Antibody Fv changes against an ArsR/SmtB family transcription factor

The binder covered a surface of helices, strands and loops, mixing charged side chains with small nonpolar patches, on a metalloregulator ArsR/SmtB family transcription factor from Pseudomonadota. All structures and binding changes described here came from computer prediction, not from experiment.

Target sequence: MGALTDRERAHETARFLKVLANENRLMVLCSLNDGELTVGALHQRVPLSQSALSQHLAVLRREGFVITRREAQTIYYRIAEPRVHQLMPVVCDLFSDPT

Starting Fv: VH: EVQLQESGPSLVKPSQTLSLTCSVTGDSIIDDAWSWIRKFPGNKLEYMGYILQPGRTYYHPSLKSRISITRDTSKNQHYLQLSSVTTEDTATYYCANYGNDYWGEGTLVTVSA VL: DIVLTQSPATLSVTPGDSVSLSCRASQSVYKLLHWYQQKSHESPRLLIKYASTLESGIPSRFSGSGSGTDFTLSINSVETEDFGMYFCQQLFSVSRTFGGGTKLEIK

A model of the two together, with the target as the first chain:
């Protein structure tokens, strides 16, 4: 991995990882590993107030980790960053109970 | 219902830049990401890439040096530019949203001298 | 790059038959795999999301299963409208590779 010895690339990688380094955002992203969810469904999985969840979703949207789509009056969230698609199943599997 | 429509030239000469427009209409349009897919003769599909927002794009590695996807949110359009085309770029080009829930009708582009 | 191998290349069946189509990935893509149908002169249509989730508006005779490297699209009691091409697509890597397709044709 010669690219991570370059300062600019290491900085960008660290910034990317800092977005993931939050327990609430990790829970949101792991909830989205197998598909898309509404804000209501996410709220049932992440123990946050609706306003706090919305703030974390805004961070993830701004960083390009998630996008939304609309179906009628319902808004769904889904992962849009390829590196998040690749990392989160591994992370969730590594830190889940072995059984 | 969301509808996508490709437009642009059907014939492009080798070494030129292929430029296509996708127009999105419908009563449920919100922030989505927009992508381009092509189907070669022989039924091979290739995902070319997508755009989340200006400056945030994701491209198939084999196309990265030649492809540009851009968008104009005010017009509900997104654009494909593929430079230095060859006859191997002859394909039907589709636009779609990121999740591939909605597809355009496709437009055949032939690259020929 | 991740290669998706679909088998069989062609499947000839009579309406009413039940069939299974295979998609195998060269490395694990977890559940990040979609299935599409493309009929002659039409655009592709999404059938199954994330290996097993049926897309809205798709008949329940379609189902998907699998994870990791081995995936199956099943059609219970094929109807005449189901003939055409079927493609799998991985969403794990940025290339979002499609399989080579399976042609479902009338016997």
């Amino acid at each position: 991995m010669g690219a991570l010895t370059d300062r600019e690339r290491a900085h960008e990688t660290a910034r990317f990882l800092k977005v993931l380094a939050n327990e609430n955002r990790l829970m949101v992203l792991c909830s989205l590993n197998d598909g898309e969810l509404t804000v209501g469904a996410l709220h049932q999985r992440v123990p946050l107030s609706q306003s706090a969840l919305s703030q974390h979703l805004a961070v993830l949207r701004r960083e390009g980790f998630v996008i939304t789509r609309r179906e009628a009056q319902t808004i769904y969230y889904r992962i849009a960053e390829p590196r998040v698609h690749q990392l989160m199943p591994v992370v969730c599997d590594l830190f889940s109970d072995p059984t | 219902e969301v509808q996508l429509q490709e437009s642009g030239p059907s014939l492009v000469k080798p070494s030129q830049t292929l430029s296509l427009t996708c127009s999105v209409t419908g009563d449920s349009i919100i922030d989505d990401a927009w992508s381009w897919i092509r189907k070669f003769p022989g039924n091979k599909l290739e995902y070319m890439g997508y755009i989340l927002q200006p400056g945030r794009t994701y491209y198939h590695p084999s196309l990265k040096s030649r492809i540009s996807i851009t968008r104009d949110t005010s017009k509900n359009q997104h654009y494909l530019q593929l430079s230095s085309v060859t006859t191997e770029d002859t394909a039907t080009y589709y636009c779609a949203n990121y999740g591939n829930d909605y597809w355009g009708e496709g437009t055949l582009v032939t690259v020929s001298a | 790059d991740i290669v998706l191998t679909q088998s069989p290349a062609t499947l000839s069946v009579t309406p009413g038959d039940s069939v299974s189509l295979s998609c195998r990935a060269s490395q694990s893509v977890y559940k990040l795999l979609h299935w599409y149908q493309q009929k002659s002169h039409e655009s592709p249509r999404l059938l199954i999301k994330y290996a097993s989730t049926l897309e809205s508006g798709i008949p329940s005779r379609f189902s998907g299963s699998g994870s990791g490297t081995d995936f199956t699209l099943s059609i219970n009691s094929v109807e005449t409208e189901d003939f055409g091409m079927y493609f799998c697509q991985q969403l794990f890597s940025v290339s979002r590779t499609f399989g080579g397709g399976t042609k479902l044709e009338i016997k």

Numbering runs sequentially along each chain. Binder residues are marked HC (heavy chain) or LC (light chain), and unmarked residues are the target's. Each step was compared with the parent sequence, the best design up to that point.

The first step was LC F92→Q in CDR-L3, where phenylalanine lay against Q86 and hydrogen-bonded to it through its own backbone. The change produced much looser predicted binding than the parent sequence. No reliable docking emerged. Glutamine keeps the same backbone, so the loss of the flat ring may have been responsible.

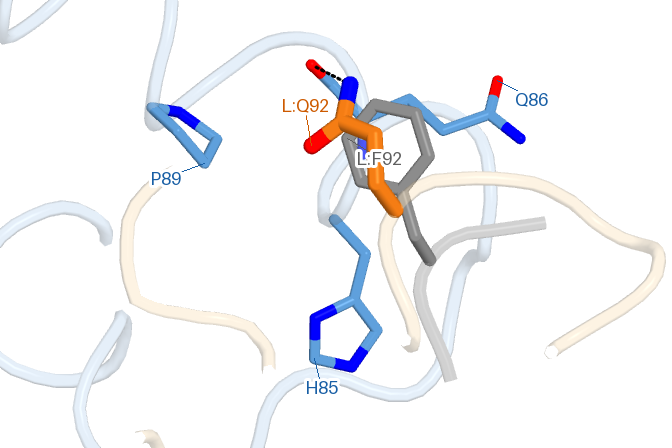
LC F92→Q near H85, Q86 and P89, with the old side chain gray, the new one orange and target residues blue. Dashes in these pictures mark polar contacts in a single prediction; a bond that most other predictions lack is treated as absent in the text.

LC L91→Y replaced the neighboring leucine, which only grazed H85. For this variant, binding was expected to be far weaker. Its placement was uncertain, though the hydroxyl may have been buried without a hydrogen-bond partner.

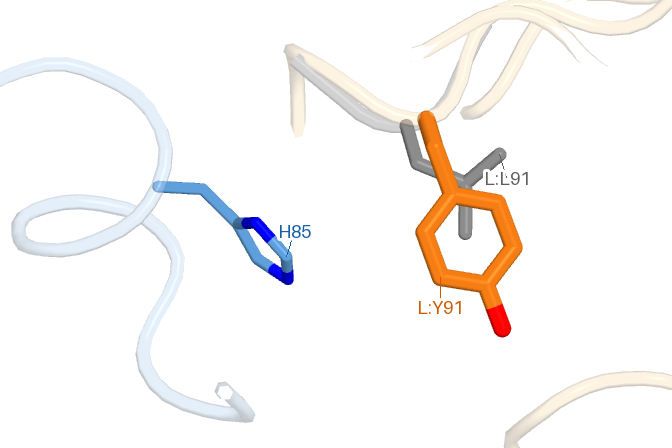
LC L91→Y beside H85.

LC L91→T + F92→N + R96→E altered both of those positions and an arginine with no consistent target contact. The predicted effect was strongly unfavorable. The Fv had no dependable position, and the loss of nonpolar surface could not be separated from the charge reversal.

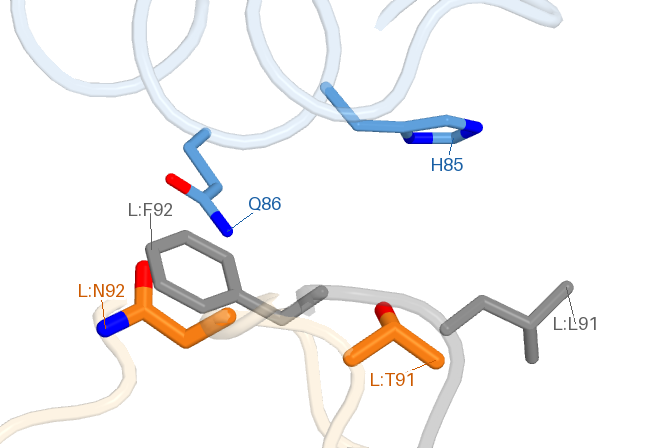
LC L91→T + F92→N near H85 and Q86.

HC G99→L added a side chain in CDR-H3, where glycine brushed R78. Given this change, the model expected diminished binding. Leucine rested against R78, but HC Y98 lost its hydrogen bond to the I79 backbone and HC L52 left G64. The added bulk probably displaced its neighbors.

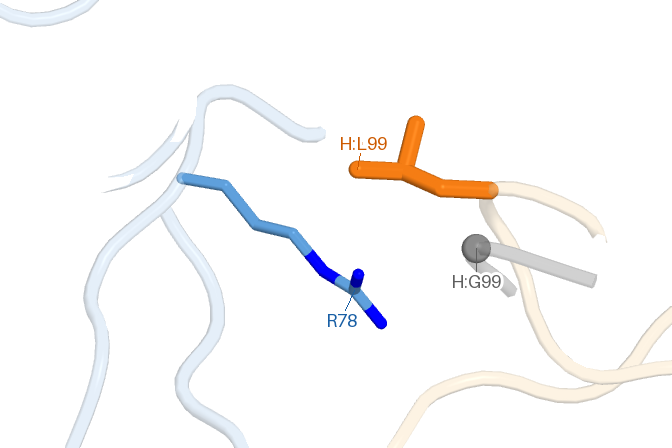
HC G99→L beside R78.

Next came HC R56→P + Y98→H + LC L32→S. The arginine touched G64 and hydrogen-bonded to the E63 backbone, and the leucine touched H85. The tyrosine lay across I67, R78 and A80, hydrogen-bonding to H85 and the I79 backbone. Predicted binding went down sharply, with no trustworthy complex. Each replacement was smaller, so lost surface contact was a plausible cause.

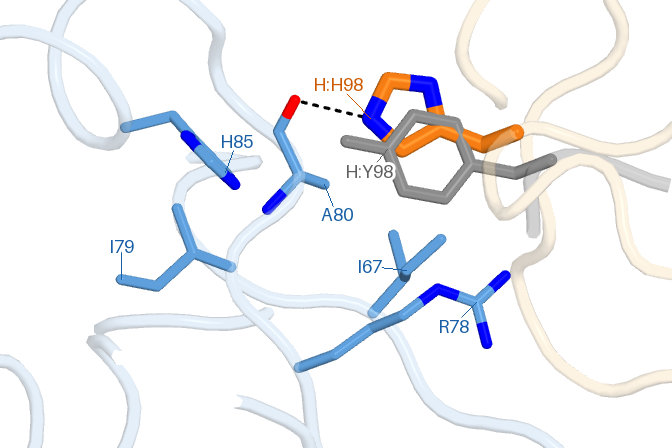
HC Y98→H among I67, R78, I79, A80 and H85.

HC Y98→W + LC S56→N + L91→P changed the same tyrosine, a serine at the fringe of E71 and the leucine near H85. In predicted binding, the variant was severely impaired, and its docking was unresolved. Tryptophan lacks tyrosine's hydroxyl and proline constrains a loop, so either could have contributed.

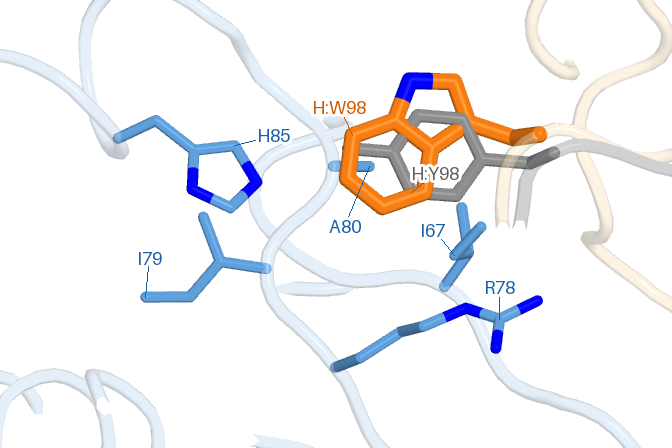
HC Y98→W among I67, R78, I79, A80 and H85.

HC A33→F + Y50→D + LC Y50→R replaced an alanine grazing I67 and a tyrosine in each chain. HC Y50 touched P82 and hydrogen-bonded to the A80 backbone, while LC Y50 covered D34 and G35. The combination produced much looser modelled binding and no settled orientation. Arginine might have suited that acidic loop, but any benefit may have been outweighed by losing the rings or crowding I67.

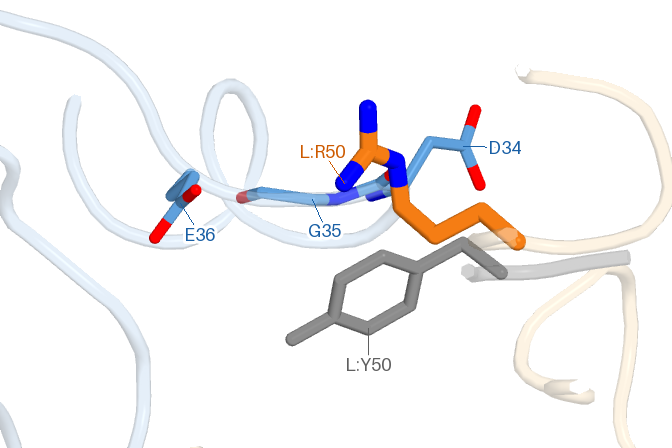
LC Y50→R near D34, G35 and E36, with the variant overlaid on the earlier design's pose.

In HC D32→L + Y58→L + LC Y50→F, the old aspartate formed a salt bridge with R78. HC Y58 touched E81 and P82 and hydrogen-bonded to E81, and LC Y50 lay on D34 and G35. Binding was expected to be far weaker. The Fv could not be placed reliably, perhaps because every change removed a polar group facing a charged region.

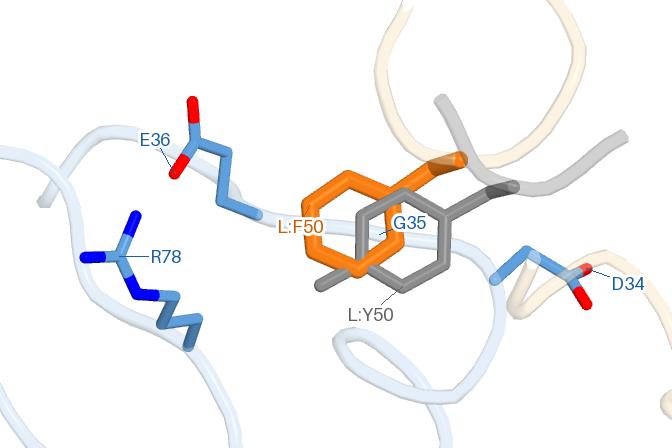
LC Y50→F near D34, G35, E36 and R78.

HC D32→Q + Y98→W + D101→P replaced both aspartates that paired with R78, plus the tyrosine spanning I67 to H85. The computed effect was highly unfavorable, and docking was uncertain. Leaving R78 without acidic partners was a likely cost, though the change at HC Y98 confounded that reading.

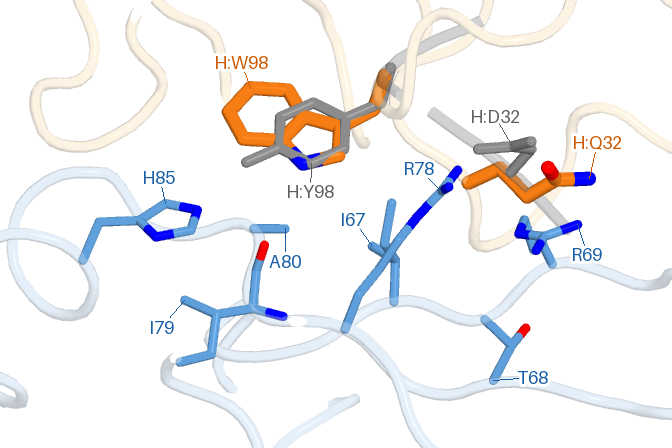
HC D32→Q + Y98→W near I67, R78, A80 and H85, with the variant overlaid on the earlier design's pose.

HC G99→W returned to the glycine bordering R78. Given tryptophan there, the model expected greatly diminished binding and found no credible placement. Together with the milder setback from leucine, this suggested little room for a side chain, or a loop shape that needed glycine.

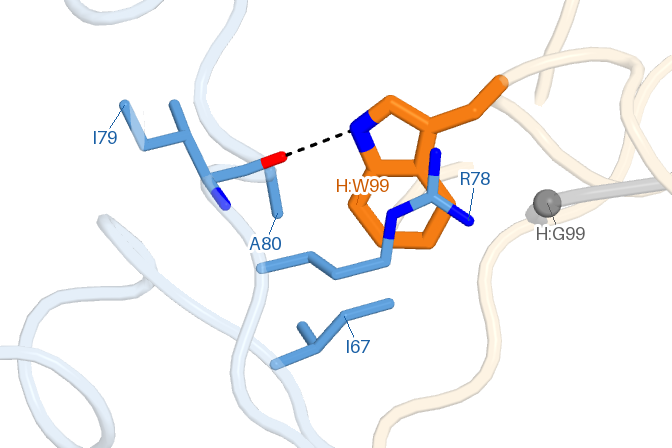
HC G99→W near I67, R78, I79 and A80.

LC L91→F was another change to the leucine that skimmed H85. Predicted binding went up substantially, and the variant became the parent sequence. Phenylalanine made full contact with H85. HC R56 gained a salt bridge to E81, though it also approached the like-charged R83. HC L52 moved from G64 and I67 to P82, and HC Y50 lost its bond to A80. The ring probably filled the space beside H85 better than leucine. Since tyrosine differs only by a hydroxyl, the site appeared to have no room or partner for that group.

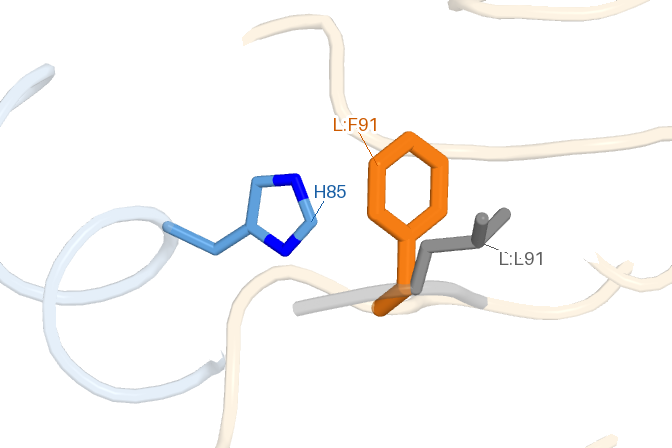
LC L91→F beside H85.

With LC F91 carried forward, the next step was LC Y30→F + Y50→N + F92→L. In this parent sequence, LC Y30 in CDR-L1 touched P89, V90 and D93, LC Y50 covered D34 and G35, and LC F92 touched Q86, P89 and V90. Modelled binding was badly impaired, with no reliable complex. The lost rings and the missing hydroxyl near D93 were all possible causes.

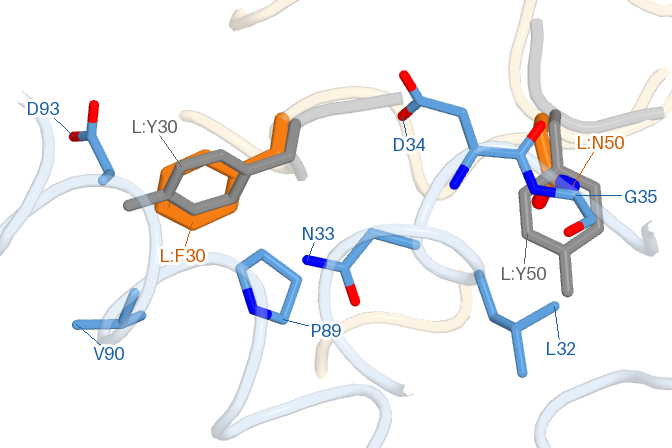
LC Y30→F + Y50→N near D34, G35, P89, V90 and D93, with the variant overlaid on the earlier design's pose.

HC L52→I + LC Y30→S + F92→Y changed the leucine on P82 and the two rings over P89 and V90. This produced much looser predicted binding, and the Fv shifted. Isoleucine met A80, serine made no lasting contact, and LC Y92 touched Q86 with a backbone hydrogen bond. HC Y98 stopped resting on P82 and H85. New bonds from HC R56 to the E63 backbone and HC Y58 to E81 apparently did not offset the reduced coverage of the helix.

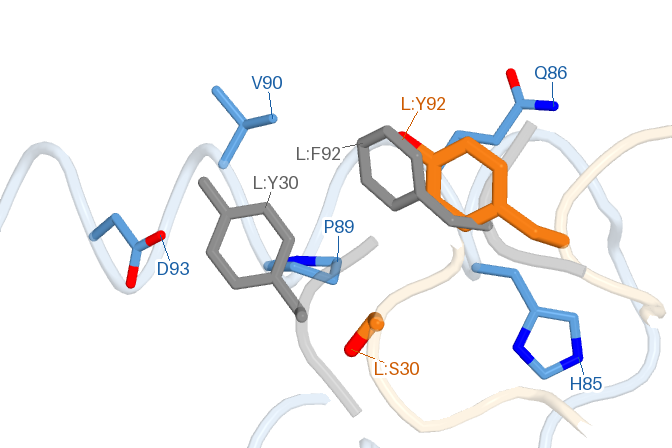
LC Y30→S + F92→Y near H85, Q86, P89, V90 and D93.

LC Y30→M + F92→K + R96→K replaced the same rings and an arginine now grazing H85. Binding was expected to be weaker than the parent sequence's, and the Fv again moved. Methionine reached only P89, LC K92 lay on Q86 with a backbone hydrogen bond, and LC K96 brushed P82. HC D31 gained contacts with I67 and T68, but HC L52 and HC Y98 left P82, and the latter lost its bond to H85. Flexible side chains may have held the helix less well than rings.

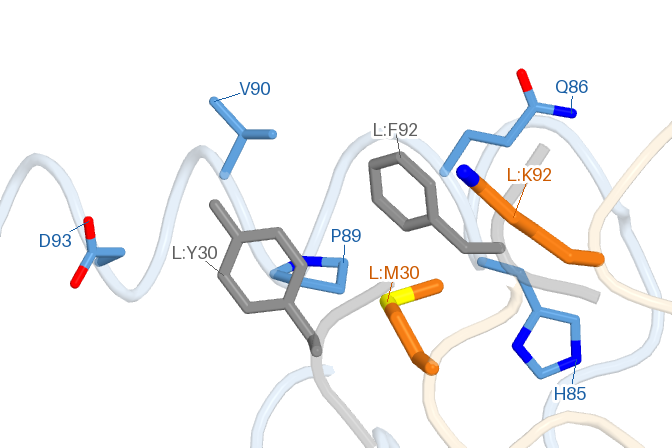
LC Y30→M + F92→K near H85, Q86, P89, V90 and D93.

HC I30→A + Q53→N + LC F92→H changed two residues now without regular target contact, plus the phenylalanine over Q86, P89 and V90. The predicted effect was favorable, and these changes were kept. The new HC residues made no regular contact either. Histidine gave up P89 and V90 but lay against Q86, hydrogen-bonding to its backbone through both side chain and main chain. LC V94 also came to rest on Q86, while HC D101 approached the like-charged E36. A ring able to hydrogen-bond may have suited this site, although the histidine change was never tested alone.

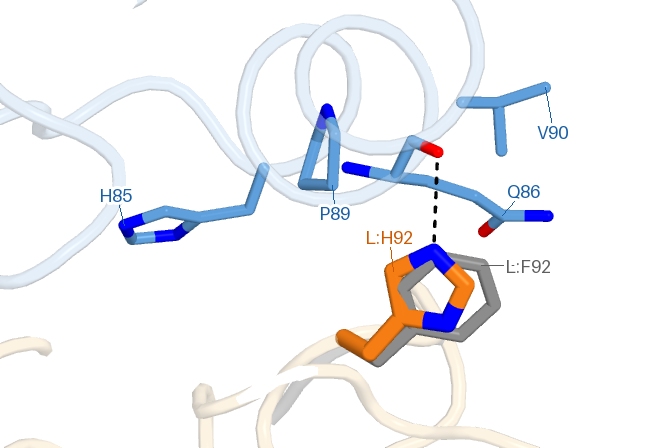
LC F92→H near H85, Q86, P89 and V90.

The best design overall was therefore HC I30→A + Q53→N + LC L91→F + F92→H, with a confidently modelled interface and far stronger predicted binding than the start.

Final Fv: VH: EVQLQESGPSLVKPSQTLSLTCSVTGDSIADDAWSWIRKFPGNKLEYMGYILNPGRTYYHPSLKSRISITRDTSKNQHYLQLSSVTTEDTATYYCANYGNDYWGEGTLVTVSA VL: DIVLTQSPATLSVTPGDSVSLSCRASQSVYKLLHWYQQKSHESPRLLIKYASTLESGIPSRFSGSGSGTDFTLSINSVETEDFGMYFCQQFHSVSRTFGGGTKLEIK

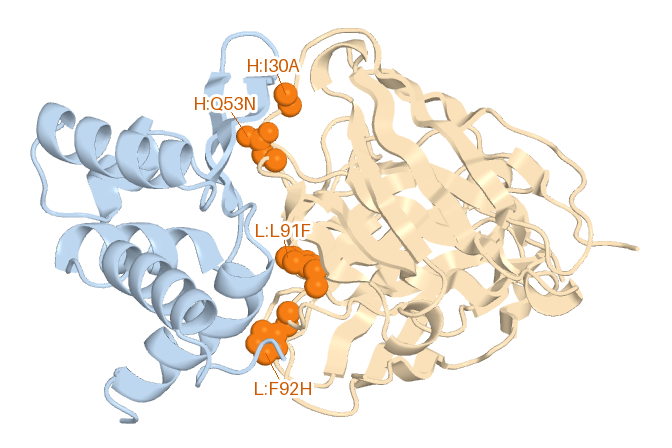
The whole final complex, with the target pale blue, the binder pale orange and side chains that differ from the start as orange spheres.

Overall, the predictions favored close coverage of the helical stretch from P82 to D93. The clearest preference was phenylalanine at LC 91 against H85, alongside a ring at LC 92 against Q86, with histidine in the best design. That design also kept HC Y98 on A80, P82 and H85, LC Y30 over P89, V90 and D93, and LC Y50 on N33 to G35. Its salt bridges joined HC D32 and HC D101 to R78, HC R56 to E81 and LC K49 to E36. Support for these retained residues came only from modelled contacts or combined changes. Single changes argued against tyrosine at LC 91, glutamine at LC 92 and bulky side chains at HC 99, while combinations cautioned against stripping the helix of its aromatic cover or R78 of its acidic partners.